Target, a pentatricopeptide repeat-containing protein from Symbiodinium: MNELLSASVSRDGIKRALTSWGDGLLRARSAEGKKALQELAQRRPGAFCHVLDLVRAGEAPKTLPLRKKHVHTAILAFGKEQLWQQALRLFSAMPEAKLRPGVISFNATISALEKAVDF

Starting design, a 73-residue minibinder: SEDFRQIVKFFKQAAEYFPDDPEFKKIFEKILKIERKGVDSKELFEVLKEARSYLAKKVKKKDDDILDFFKKR

Here is the predicted structure of the unmutated complex.
Amino acid sequence: MNELLSASVSRDGIKRALTSWGDGLLRARSAEGKKALQELAQRRPGAFCHVLDLVRAGEAPKTLPLRKKHVHTAILAFGKEQLWQQALRLFSAMPEAKLRPGVISFNATISALEKAVDF
Amino acid sequence: SEDFRQIVKFFKQAAEYFPDDPEFKKIFEKILKIERKGVDSKELFEVLKEARSYLAKKVKKKDDDILDFFKKR
């Protein structure tokens, strides 16, 4: 768990952490996995992007409890950092991660763009 | 300008997701107008705010409040 929350971990580091979670946590601790993904998305949105990249590449455990809300959290976190390009990248990656964008997905992305356009 | 092209692409995807929506079509046309005449951050901010407000009307208000949703566990 702490491995996912480490600052600026590499793609390989994220892959190792997810594999450990997938192997040991599939049946018994899905709620803990969801919480870890939520914390990662909120605190380390750049590292969270590696999770999505691994899912899109077919290199993440299939039972990873990834939800649209995790992506939305990361999108909003990038908005707070004024990194709107990364927010758009996350939105565009949702279909390839088998997460269908909905109205909340569009609204989160627009909110991130709005925060990045400073007055 | 390259950055703004990505915003235009996003709103094109949104327009395709909300077909036959004249209000969203108007918002998209405002985005295209900003692209043609040169991007002004104040003008862009107002259109983004309009778009967000409009999407809030399409769903229940509490479903659109992403920050409140993420602050609940």
């Amino acid at each position: 768990m702490n491995e996912l929350l480490s600052a600026s971990v590499s793609r390989d580091g994220i892959k190792r952490a997810l594999t450990s979670w997938g192997d040991g946590l599939l049946r018994a601790r899905s709620a803990e996995g969801k919480k870890a993904l939520q914390e990662l998305a909120q605190r380390r949105p750049g590292a969270f992007c590696h999770v999505l990249d691994l899912v899109r590449a077919g290199e993440a455990p299939k039972t990873l409890p990834l939800r649209k809300k995790h992506v939305h959290t990361a999108i909003l976190a990038f908005g707070k950092e004024q990194l709107w390009q990364q927010a758009l990248r996350l939105f565009s990656a949702m279909p390839e991660a088998k997460l269908r964008p909905g109205v909340i997905s569009f609204n989160a992305t627009i909110s991130a763009l709005e925060k990045a356009v400073d007055f | 300008s390259e950055d703004f092209r990505q915003i235009v692409k996003f709103f094109k995807q949104a327009a395709e997701y909300f077909p036959d929506d004249p209000e969203f079509k108007k918002i998209f046309e405002k985005i295209l107008k900003i692209e043609r005449k040169g991007v002004d951050s104040k003008e862009l901010f107002e259109v983004l705010k309009e778009a967000r407000s409009y999407l809030a009307k399409k769903v229940k208000k509490k479903d659109d409040d992403i920050l409140d949703f993420f602050k609940k566990r």

The site was a largely helical, hydrophobic surface running from target W84 to F119. Binder helix 1 lay against target W84, L88, F91, F106, I110 and L113, while helix 3 stretched from target V103 to F119, passing the acidic E114. All structures and binding outcomes here were predicted by computer, not measured. Substitutions refer to the binder.

Design 1, F45->L, ranked better than the start. In helix 3, the smaller leucine gave up the ring's contact with target F119, kept E114 and reached V117 and D118. Binder L48 also gained target V117, suggesting a closer fit at this edge. This became the running best.

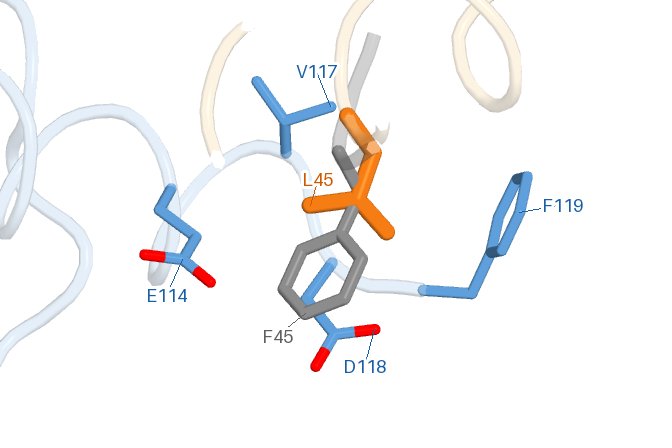
F45->L beside target E114, V117, D118 and F119, with the old side chain gray, the new one orange and target residues blue. Only one of the repeated predictions is pictured each time, with dashes for its possible hydrogen bonds; the text goes by what most predictions agree on, which may be fewer bonds.

Design 2, I27->L, was a poorer predicted binder and was dropped. Neither side chain at this helix 2 position steadily touched the target. Binder F10 nevertheless lost target L113, and binder L48 lost target V117, perhaps because internal repacking shifted the binding helices.

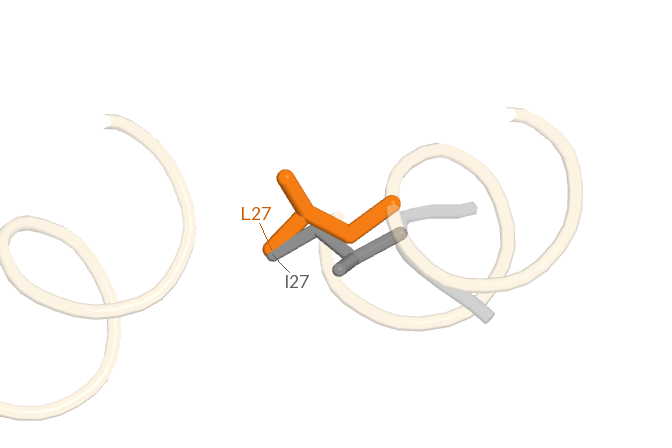
I27->L, with no target residue close enough to draw.

For design 3, I7->L + A14->G, the predicted effect was negative. In helix 1, L7 kept target L113 but lost W84, and G14, lacking alanine's methyl group, only grazed target F106. Either loss of hydrophobic contact could have been responsible, and neither substitution was kept.

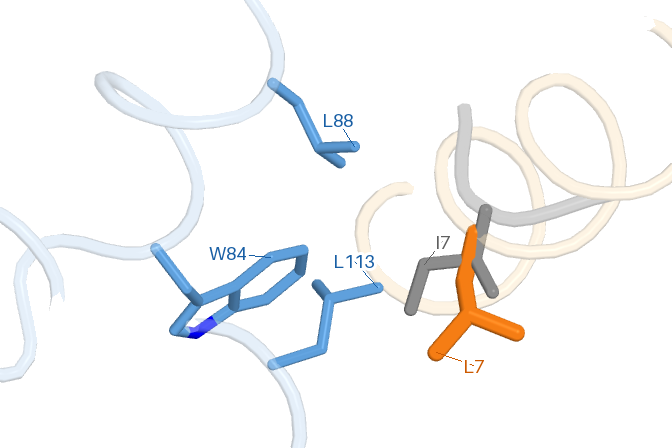
I7->L with target W84, L88 and L113.

Design 4, F10->V, ranked far worse and could not be placed reliably on the target. The ring of binder F10 had nestled among target L88, F91, F106, T109, I110 and L113. Valine was probably too short to fill this hydrophobic pocket.

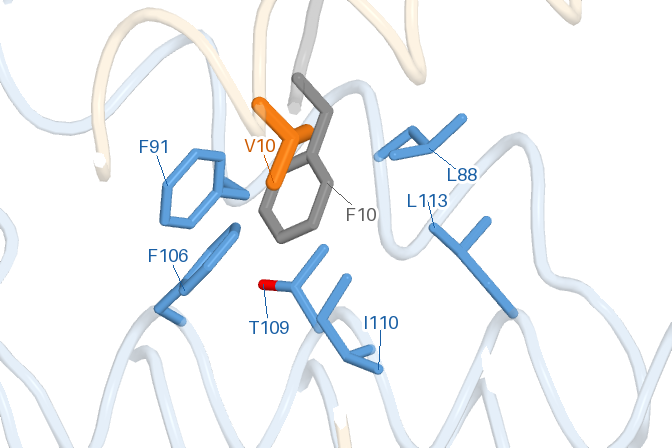
F10->V among target L88, F91, F106, T109, I110 and L113.

Design 5, I7->M + F18->L + L48->V + R52->Y, was predicted to be severely damaging, leaving the binding mode uncertain. Binder I7 had covered target W84 and L113, the loop residue F18 had covered V103 and F106, and L48 had met L113, E114 and V117. Tyrosine also could not replace the salt bridge from binder R52 to target E114. No single cause could be assigned.

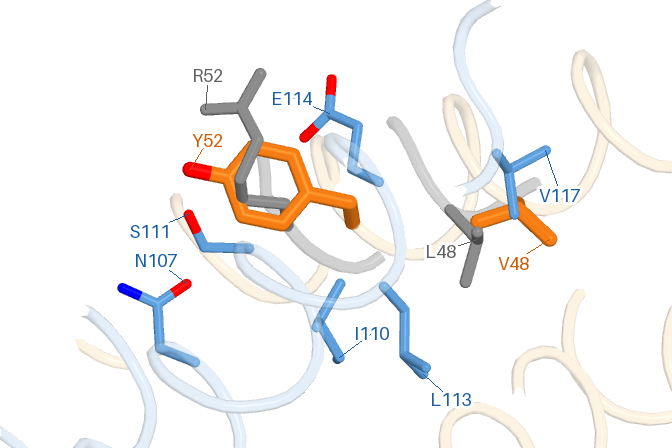
R52->Y and L48->V laid onto the earlier design's pose, with target N107, I110, S111, L113, E114 and V117.

Design 6, Y17->T + K71->F, was a better predicted binder than the running best and replaced it. At the end of helix 1, threonine retained target F106 but lost tyrosine's packing and backbone hydrogen bond with target P101. In helix 3, F71 met target N107, where lysine had made no lasting contact. Binder F70 also gained target H72 and L76, and binder Q13 gained target F91, although binder V59 lost target V103. The broader packing may have helped, but the two substitutions were not separated.

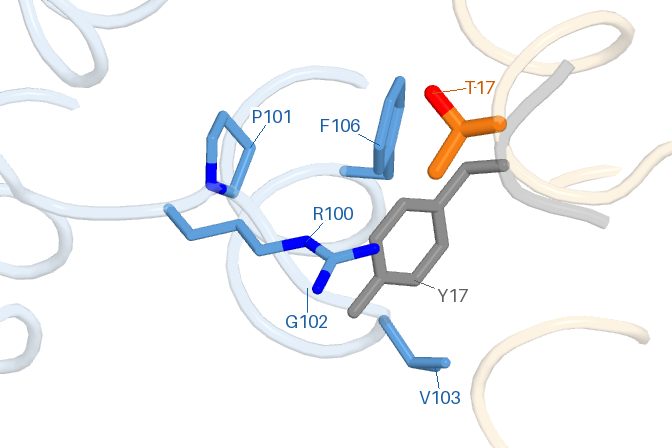
Y17->T with target R100, P101, G102, V103 and F106.

Design 7, R52->V, was a much poorer predicted binder, with no dependable placement. Arginine had rested against target S111 and formed the salt bridge with E114. A short, uncharged valine offered neither the reach nor the charge, which probably explained the loss.

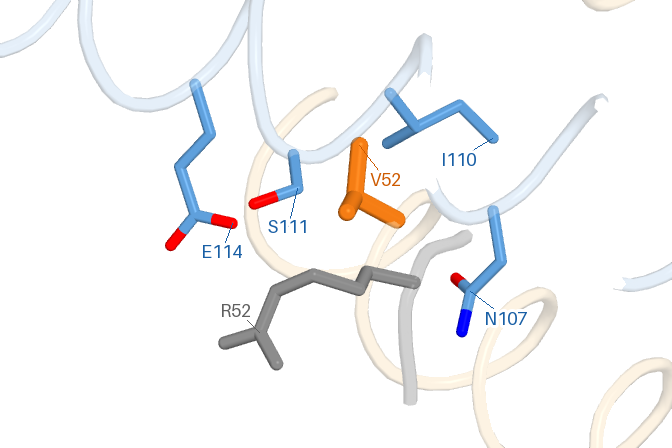
R52->V laid onto the earlier design's pose, with target N107, I110, S111 and E114.

The predicted effect of design 8, F11->H + L55->M, was strongly negative, and its pose was unresolved. Binder F11 had lain against target I110, and binder L55 against target V103, F106 and N107. The more polar histidine may have suited I110 poorly, or the longer methionine may have fitted badly.

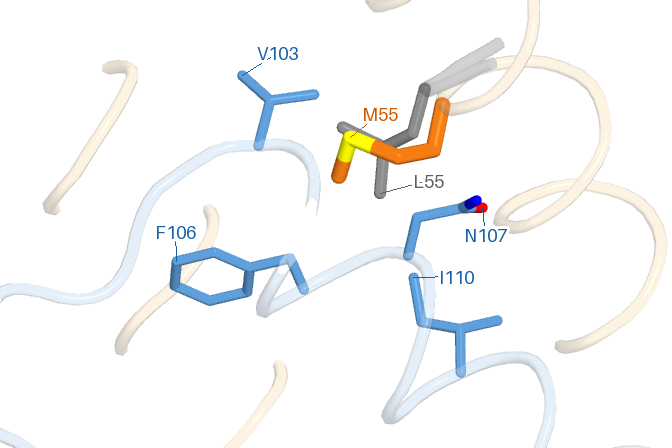
L55->M with target V103, F106, N107 and I110.

In design 9, S41->L was predicted to be tolerated, ranking about level with the running best. Serine and leucine alike only brushed target V117, so the added hydrophobic bulk in helix 3 found little to cover. Design 6 remained the running best.

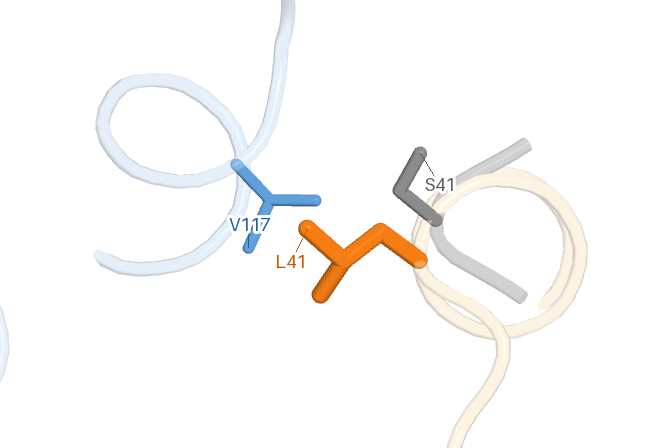
S41->L near target V117.

Design 10, Q6->K + L45->A + L55->G + V59->M, was predicted to be advantageous and was carried forward. Binder K6 hydrogen-bonded to target Q85, which glutamine had scarcely reached. G55 traded leucine's packing for a backbone hydrogen bond to target N107, and the longer M59 settled against target V103 and I104, which valine had only skimmed. A45 gave up target E114, V117 and D118.

Elsewhere, binder F11 gained target F106, while binder Q13 and T17 left it, Q13 gaining target S92 and T17 a hydrogen bond to the target P101 backbone. Binder K49 lost target E114. A small residue at 55 may have let helix 3 sit closer, though no substitution could be credited alone.

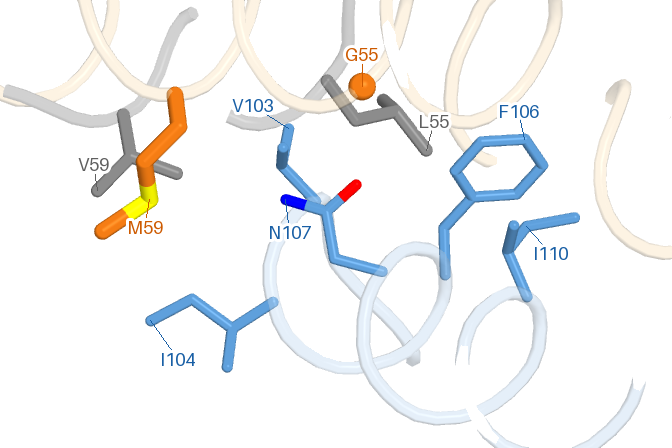
L55->G and V59->M with target V103, I104, F106, N107 and I110.

Design 11, S41->L + K58->I, ranked worse and was set aside. In helix 3, L41 hardly reached target V117, and I58 touched target V103 as lysine had. Binder Q13 and T17 returned to target F106, losing S92 and the P101 hydrogen bond, while binder F11 lost target F106 and binder L44 gained target V117. The earlier tolerance of S41->L pointed tentatively to position 58.

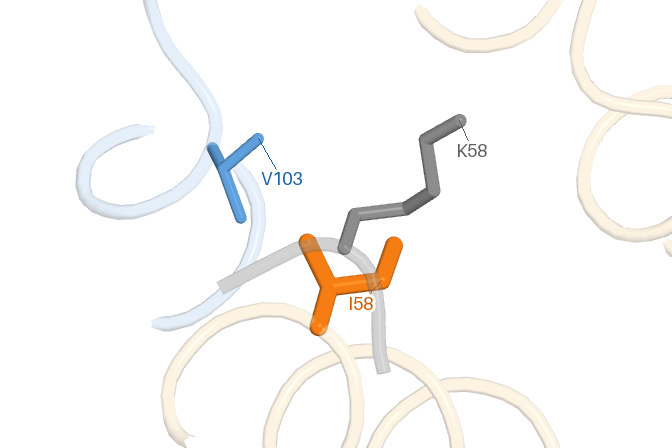
K58->I beside target V103.

For design 12, G55->S, the predicted effect was neutral, and glycine was retained. Serine both hydrogen-bonded to and rested against target N107, apparently an adequate replacement for glycine's backbone bond. Binder F11, Q13 and T17 shifted as in design 11, so those shifts alone were unlikely to explain that design's decline.

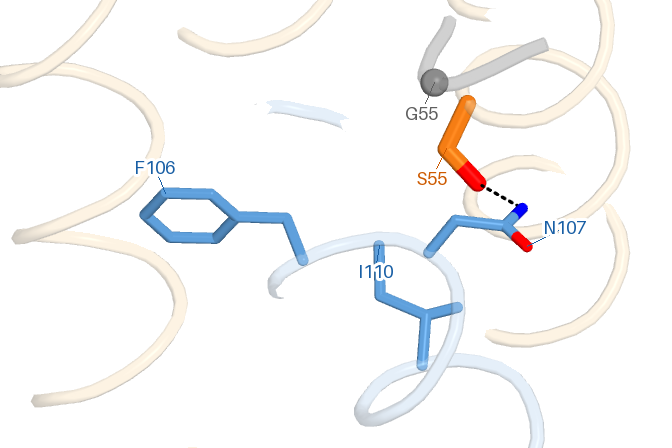
G55->S with target F106, N107 and I110.

Design 13, I7->N + G55->D + M59->Q + K62->Y, ranked far below the running best and yielded no reliable complex. Polar side chains replaced binder I7, which had met target W84, L113 and F119, and binder M59, which had covered target V103 and I104. Aspartate added charge beside target N107, whereas binder K62 had had no stable partner. Lost hydrophobic packing was a plausible but unisolated cause.

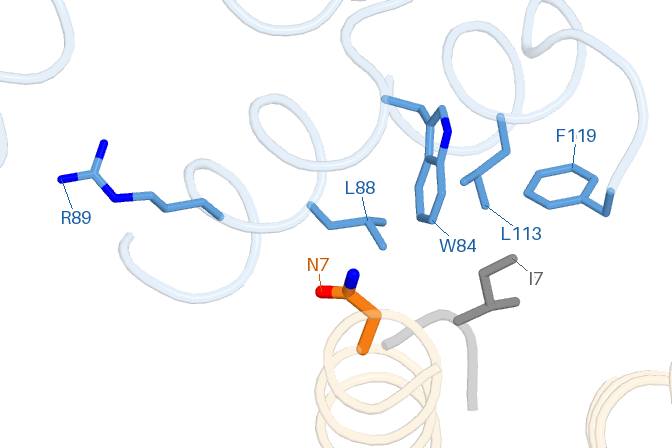
I7->N laid onto the earlier design's pose, with target W84, L88, R89, L113 and F119.

Design 14, K58->I alone, was predicted to be highly damaging. Contact with target V103 persisted, but binder I7 lost target L113 and binder Q13 lost target S92. The β-branched isoleucine may have disturbed helix 3, although the contacts did not explain why the decline exceeded that of design 11.

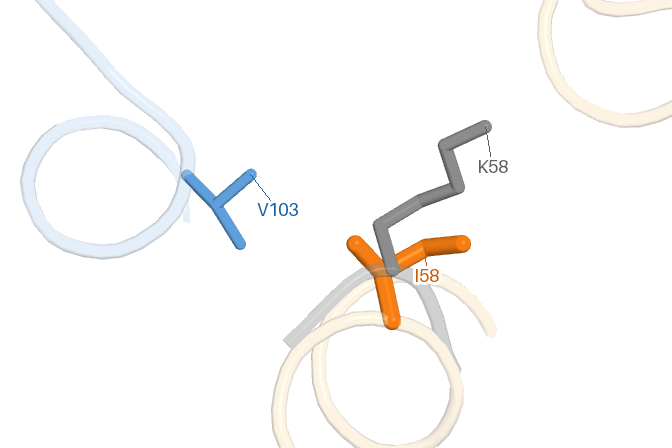
K58->I next to target V103.

Design 15, L44->M, was a far poorer predicted binder. Both helix 3 side chains touched target F119, and only the distant hydrogen bond from binder T17 to target P101 disappeared. That bond had also been lost without penalty in design 12, so the contacts left this result unexplained.

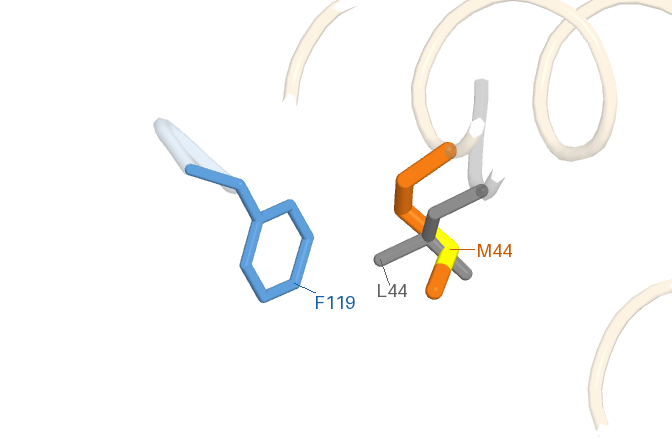
L44->M beside target F119.

Design 16, F10->L + F18->W + L44->H + K49->R, ranked much worse, with no credible pose. It shrank the pocket-filling binder F10, enlarged binder F18 against target V103 and F106, and put a polar ring where binder L44 had met target F119. Binder K49 had only grazed target E114. Designs 4 and 15 made positions 10 and 44 the likeliest sources of the loss.

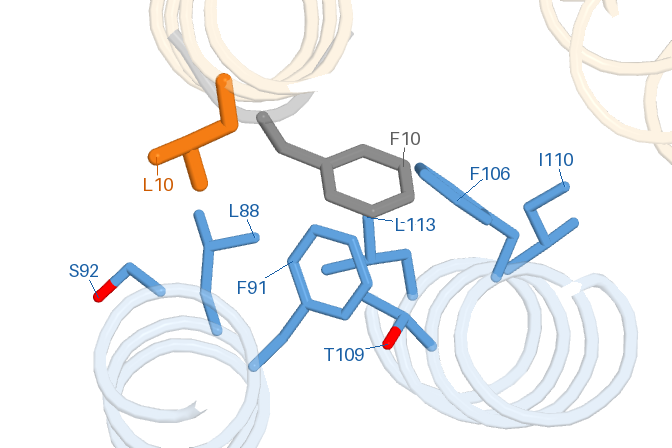
F10->L among target L88, F91, S92, F106, T109, I110 and L113.

The best design overall was design 10, which ranked far better than the start and had a confidently predicted interface. It carried Q6->K + Y17->T + F45->A + L55->G + V59->M + K71->F.

Final sequence: SEDFRKIVKFFKQAAETFPDDPEFKKIFEKILKIERKGVDSKELAEVLKEARSYGAKKMKKKDDDILDFFFKR

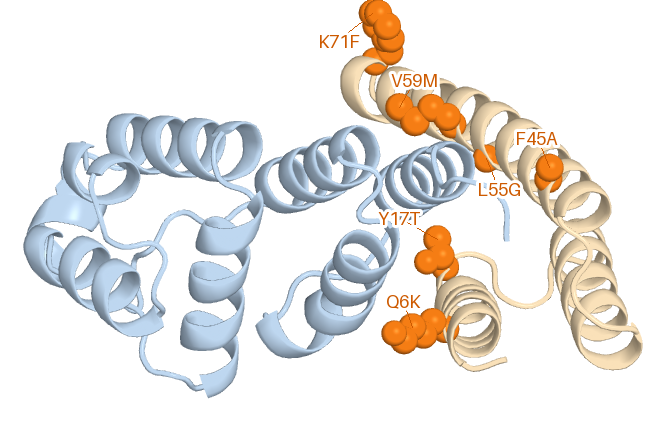
The whole final complex, with the target pale blue, the binder pale orange and side chains that differ from the start as orange spheres.

The predictions favored a hydrophobic interface with a few well-placed polar contacts. The clearest needs were phenylalanine at binder position 10, filling the pocket lined by target L88, F91, F106, T109, I110 and L113, and arginine at 52, paired with target E114. Binder I7, F11, A14, F18 and L48 supplied the surrounding nonpolar packing, though they were changed only in combinations.

Along helix 3, the predictions favored a residue smaller than phenylalanine at 45 and accepted glycine or serine at 55, facing target N107. Methionine at 59 against target V103 and I104, lysine at 6 toward target Q85, threonine at 17 and phenylalanine at 71 were supported only as parts of successful sets. The changes to avoid were shrinking binder F10, removing the long, charged R52 and, more tentatively, making the hydrophobic face polar. Binder I27, L44 and K58 were also best left alone, since even similar or contact-preserving replacements lowered predicted binding.